Mutating a minibinder against the cyanophage Pam3 baseplate plug protein gp18

The target is the cyanophage baseplate Pam3 plug gp18 domain-containing protein.

Target sequence: MKYQIVLPVTANGSVSFDLDEIAIDFSWRTLRNGSMICDITTNDGENESKIGGRACVNLSPLLWESPWKSGKGNLYFMDKTGNDDPRYSEFNDRFILVYDDAYVFEGQGYAGD

Starting binder, an 88-residue minibinder: MKLKDFKKLAKKIFEEYSDLELVPAFNILPDKYDVAMFSKDKDQNIQALIYDKNGNITLKVYTFEDDDYDVETFEITNEQAEELIKEV

Every structure and binding outcome described here is computed rather than measured.

Round 1 makes K60Y, Y62A and D68Y in the binder. K60 hydrogen-bonds to the backbone of target N83, Y62 rests on target V57 and hydrogen-bonds to D85, and D68 lies against target L31. This variant may well bind far less tightly than the starting design, which is kept. No reliable complex emerges. Alanine offers neither tyrosine's ring nor its hydroxyl, a plausible cost, though any of the mutations could be responsible.

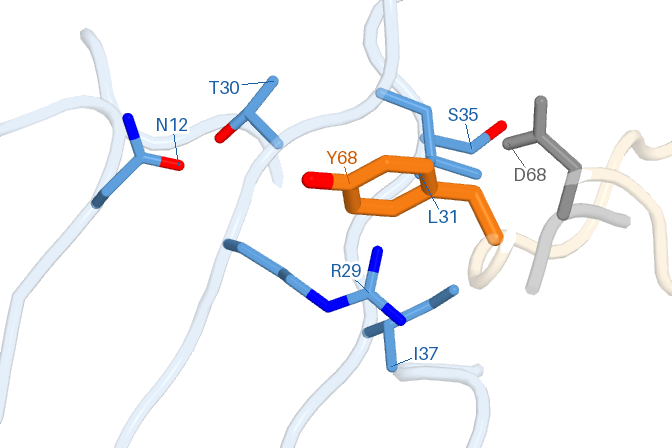
D68Y near target L31, S35 and I37, with the variant overlaid on the earlier pose (old side chain gray, new orange, target residues blue). The close-ups each come from a single predicted structure, whose polar contacts are dashed; the discussion ignores those that don't recur across predictions.

Round 2 tries D43Q and N45I on binder strand 3, where neither residue touches the target consistently. Against the best design so far, the pair is predicted to give a much poorer binder. The docking becomes uncertain, which the original contacts do not explain.

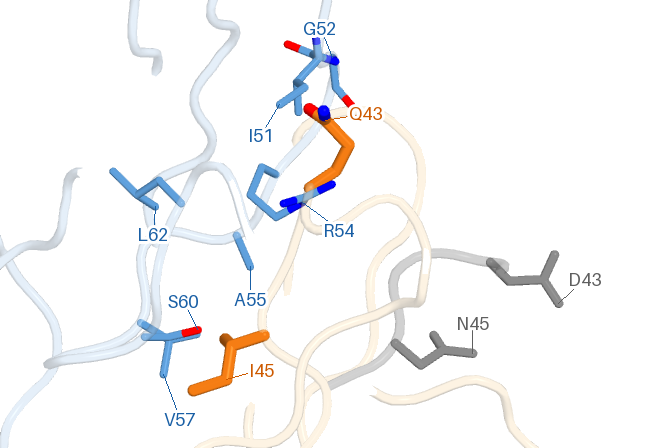
D43Q and N45I overlaid on the earlier pose, near target R54, V57 and S60.

Round 3 pairs I28Y, at a binder position without a lasting contact, with Y62D, which replaces the ring on target V57. Our model suggests that they severely hinder recognition. It finds no dependable pose. Aspartate would cover valine poorly and bring negative charge near target D85, either of which might contribute.

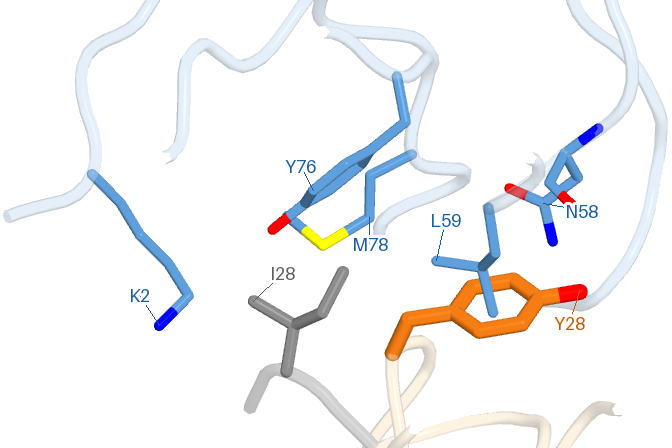
I28Y overlaid on the earlier pose, near target L59, Y76 and M78.

Round 4 brings E21R, L22Q and Y62W. Binder E21 grazes target W64, F105 and Q108, L22 lies on target G109, and Y62 meets target V57 and D85. The computed verdict is much worsened binding, with no trustworthy placement. Tryptophan is aromatic but larger and lacks the hydroxyl. Tyrosine may therefore fit specifically, although its replacements all come with other mutations.

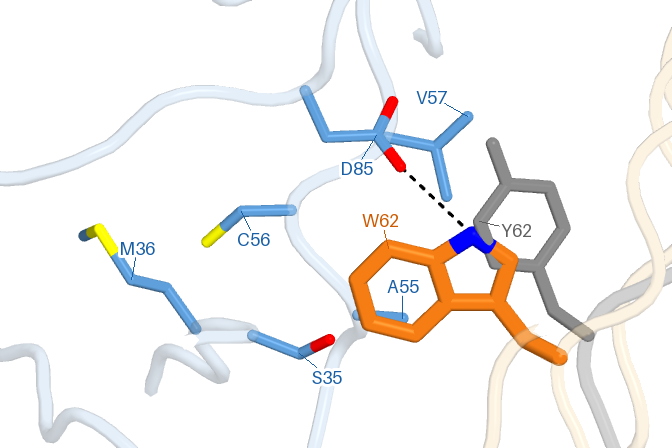
Y62W beside target A55, V57 and D85.

Round 5 makes Q44N and I50Y. Binder Q44 hydrogen-bonds to target R54, while I50 only brushes target N83. According to the prediction, the binder is about as good at holding the target as before, and neither mutation is kept. N44 now bonds to the backbone of target G52, and Y50 to that of target N58. The exposed backbone seems to offer alternative polar partners without a net gain.

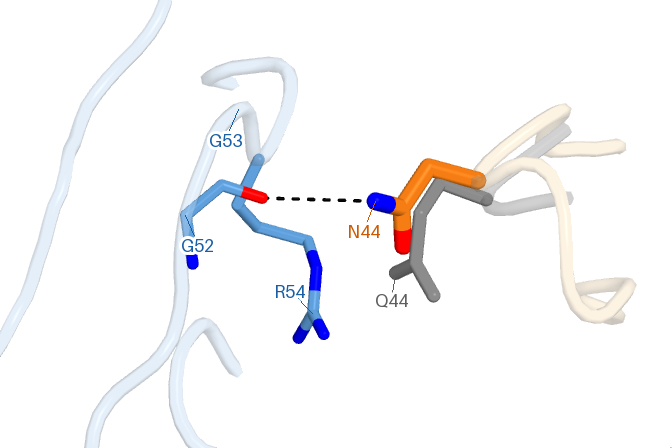
Q44N beside target G52, G53 and R54.

Round 6 combines L22F and K60N, changing the binder residues that meet target G109 and the N83 backbone. Swapping these in is expected to leave a far weaker binder. The model cannot settle on a pose. Asparagine may be too short to reach as lysine does, or phenylalanine too bulky for its site.

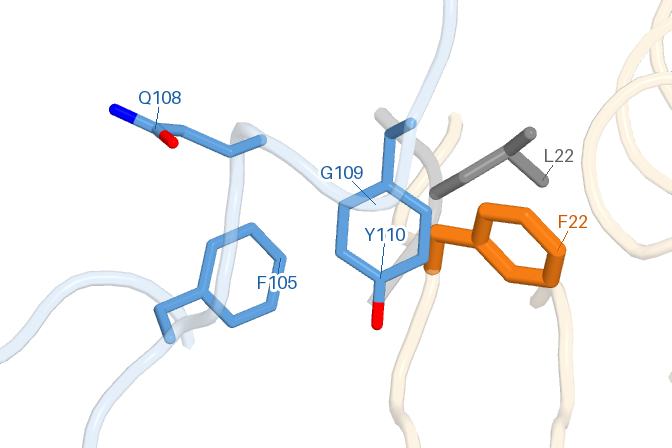
L22F beside target F105, Q108, G109 and Y110.

Round 7 introduces V23I, F38Q and D68Q. Binder V23 sits against target P61, W64 and F105, F38 covers target L59, S60, P61 and W64, and D68 meets target L31. This variant may well bind much less tightly than the best design so far. Its position on the target is unresolved. F38Q is a natural suspect, since an amide is a poor cover for a largely hydrophobic patch.

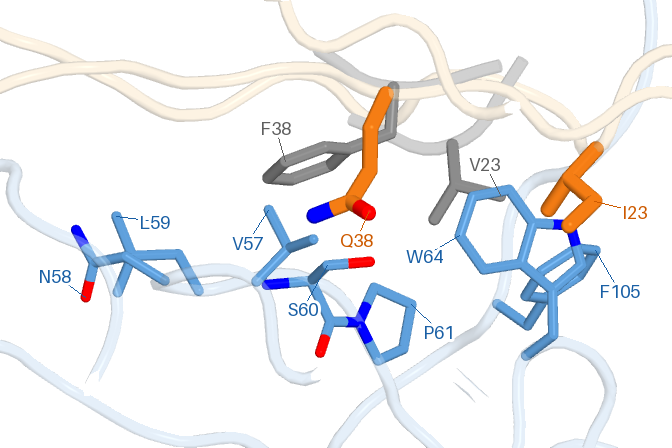
F38Q and V23I overlaid on the earlier pose, near target L59, P61, W64 and F105.

Round 8 tries M37I and V71I, on binder strands 2 and 5, both without a persistent target contact. Against the best design so far, they are predicted to give a far poorer binder. No convincing complex forms. The contacts offer no explanation, though altered packing within the binder is possible.

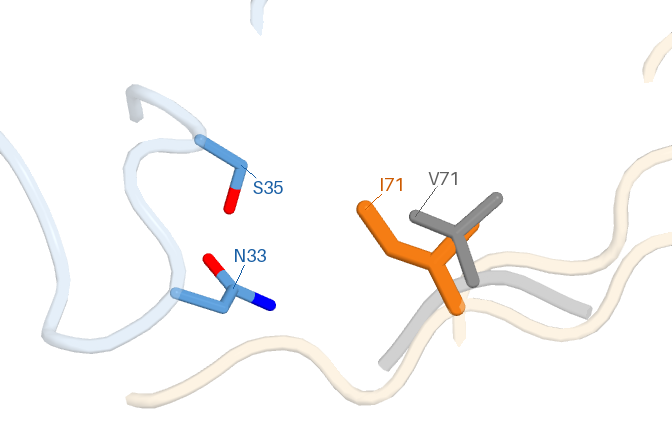
V71I near target N33 and S35.

Round 9 makes K7L, D34Q and F38Q. Binder K7 skims target D113, D34 skims target N83, and F38 covers the patch around target P61. Our model suggests that recognition suffers badly, and it cannot place the binder reliably. Seeing this with F38Q in different company strengthens the case for the ring without proving it.

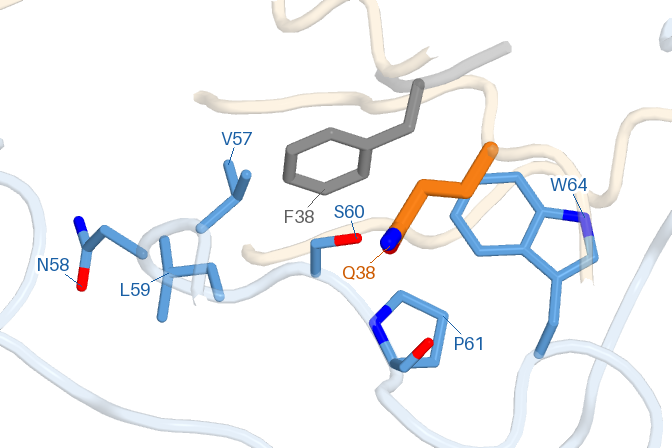
F38Q overlaid on the earlier pose, near target L59, S60, P61 and W64.

Round 10 tests K32L and K60E. Binder K32 hydrogen-bonds to the backbone of target D79 and G82, and K60 to that of target N83. The predicted verdict is sharply worsened binding, with no credible pose. Neither new side chain can donate a hydrogen bond, and this target loop, carrying D84 and D85, probably prefers lysine to glutamate.

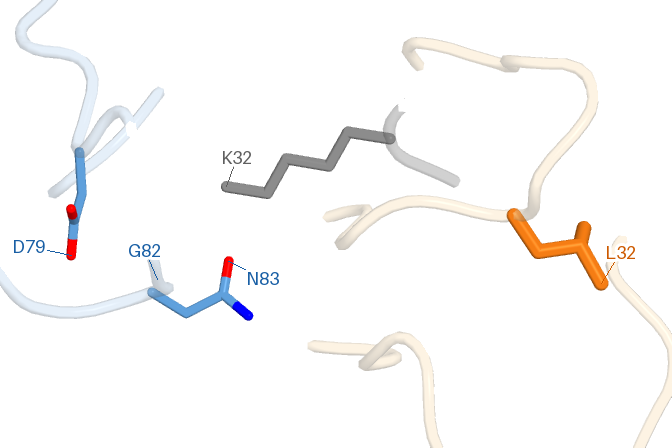
K32L overlaid on the earlier pose, near target D79, G82 and N83.

Round 11 makes K7S and I46V. Binder K7 lightly touches target D113, and I46 does the same with target A55 and V57. According to the prediction, the binder becomes much worse at holding the target. Neither smaller residue keeps a regular contact, and the binder moves. Its D43 gains a salt bridge and a backbone hydrogen bond with target R54, its Q44 trades R54 for the target G53 backbone, and its K40 stops packing on R54. An added salt bridge evidently need not mean a better interface.

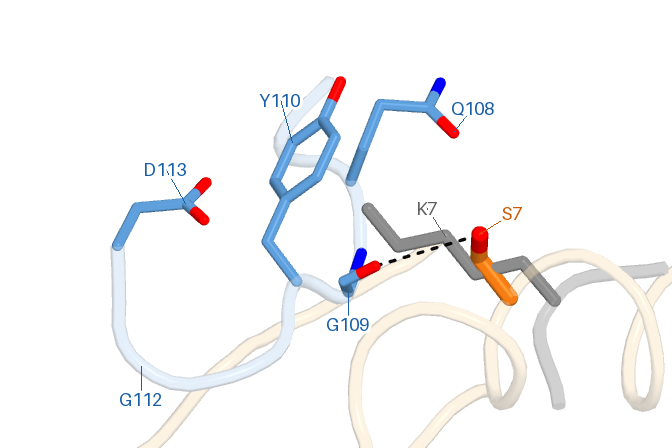
K7S near target Y110, G112 and D113.

Round 12 brings E21H, L22I and K40R. Binder E21 grazes target W64, F105 and Q108, L22 rests on target G109, and K40 lies against target W64 and the like-charged R54. Swapping these in is expected to leave a weaker binder. H21 loses regular contact, I22 merely brushes target G107, and R40 keeps both the packing and the charge conflict. The likely cost is lost contact with nothing in return.

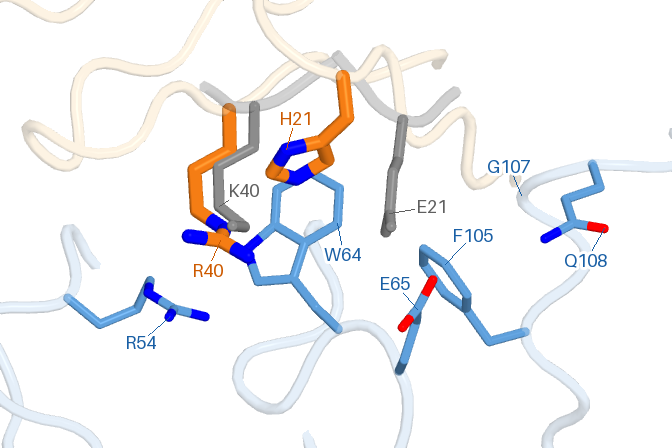
K40R and E21H near target R54, W64, F105 and Q108.

Round 13 combines K7Y, A25Q and I28T. Binder K7 is just within reach of target D113, A25 of target L59 and Y103, and I28 has no stable partner. This variant may well bind far less tightly than the best design so far, which remains the starting design. No firm pose appears. Glutamine might crowd the space alanine occupies, but such faint contacts explain little.

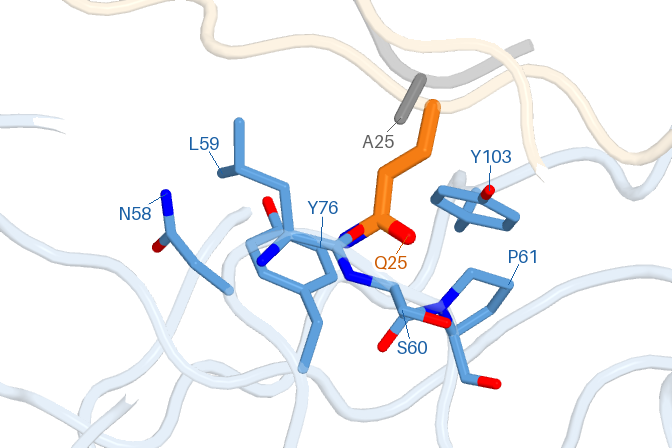
A25Q overlaid on the earlier pose, near target L59, P61 and Y103.

Round 14 makes P24I, D34S and D70E. Binder P24 packs against target E106, D34 grazes target N83, and D70 grazes target N33. Against the best design so far, they are predicted to give a better binder, and all are carried forward. In a shifted pose, I24 meets target Y110, S34 rests on target L59, and the longer E70 hydrogen-bonds to target N33.

Elsewhere, binder A25 settles on target P61, the F26 backbone bonds to target Y103, and N27 bonds to the target L59 backbone. Binder F38 leaves target L59 and S60, while K40 escapes the charge of target R54. Removing proline may let strand 1 lie better along the target, and serine removes a charge beside a leucine, but no mutation can be credited separately.

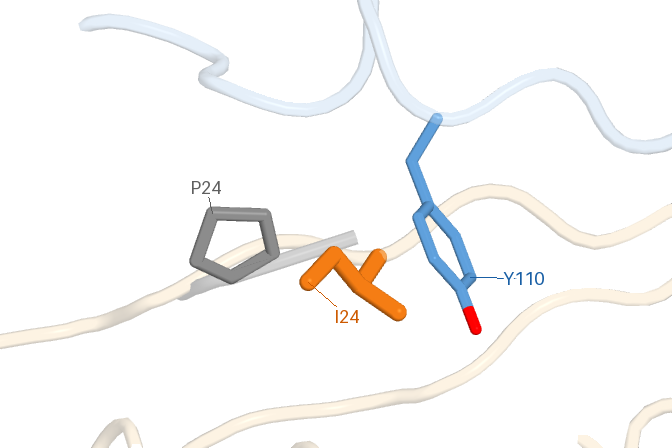
P24I beside target Y110, with the old binder overlaid on the new pose.

Round 15 adds S39A, D43Q and N56K to that design. Binder D43 now forms a salt bridge with target R54, while S39 and N56 make no consistent contact. Our model suggests that recognition is greatly hindered, so these are discarded. The pose is no longer dependable. Losing the salt bridge could matter, but so could either accompanying mutation.

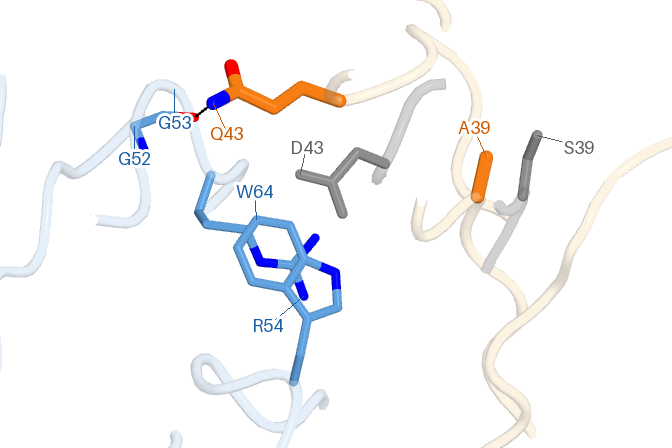
D43Q and S39A near target G53, R54 and W64.

Round 16 applies D43Q and N45I to the round 14 design. Binder D43 pairs with target R54, and N45 touches target V57 and hydrogen-bonds to target S60. The computed verdict is improved binding, and both mutations stay. Q43 packs against target W64, while I45 gives up the hydrogen bond and lies on target V57, a good nonpolar match. The salt bridge thus seems dispensable, so its loss alone is unlikely to explain round 15. The same pair fared badly in round 2, suggesting that it needs the shifted pose.

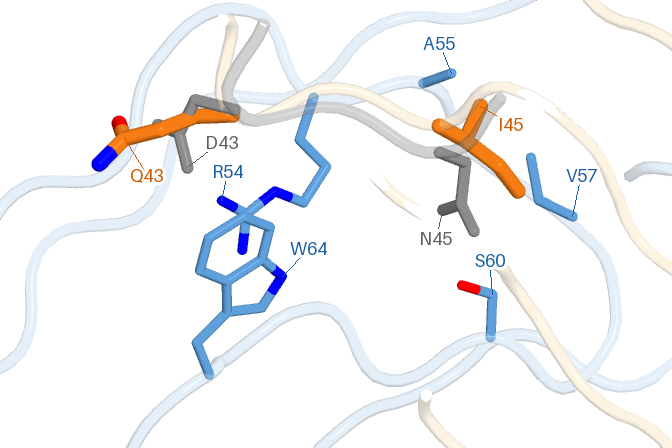
N45I and D43Q beside target R54, V57, S60 and W64.

The best design overall carries P24I, D34S, D43Q, N45I and D70E. It is predicted to bind far better than the start, with a confidently modelled interface.

Final sequence: MKLKDFKKLAKKIFEEYSDLELVIAFNILPDKYSVAMFSKDKQQIIQALIYDKNGNITLKVYTFEDDDYEVETFEITNEQAEELIKEV

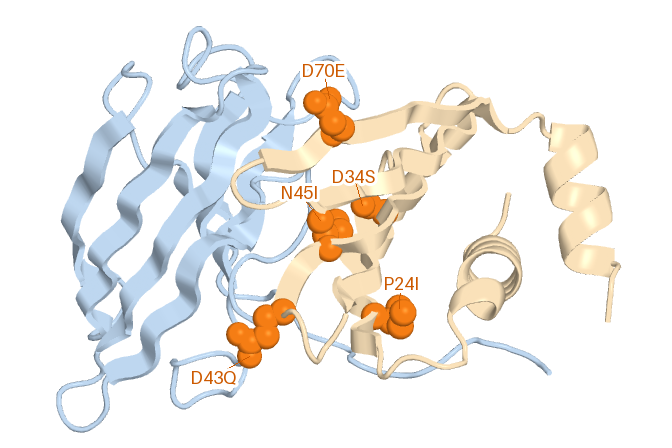
The whole final complex, target pale blue and binder pale orange, with side chains that differ from the start as orange spheres.

The predictions favor nonpolar cover for the target's exposed hydrophobic residues. Binder V23, A25 and F38 cover the patch of target P61, W64 and F105, with Q43 alongside. Binder I24, F14 and K11 pack on target Y110, binder L29 and S34 on target L59, and binder I45 on target V57. Tyrosines suit binder positions 62 and 69, combining packing with hydrogen bonds, the former at target V57 and D85, the latter around target L31, M36 and I37.

They also favor lysines at binder positions 32 and 60 facing the target's acidic G82 to D85 loop, and hydrogen-bonding side chains at 27, 44 and 70 for the target's backbone and N33. They argue, tentatively since mutations always came in groups, against replacing binder Y62 or K60, making position 38 polar, or assuming that a residue without contacts is free to change. A mutation is best judged in the pose it will actually occupy.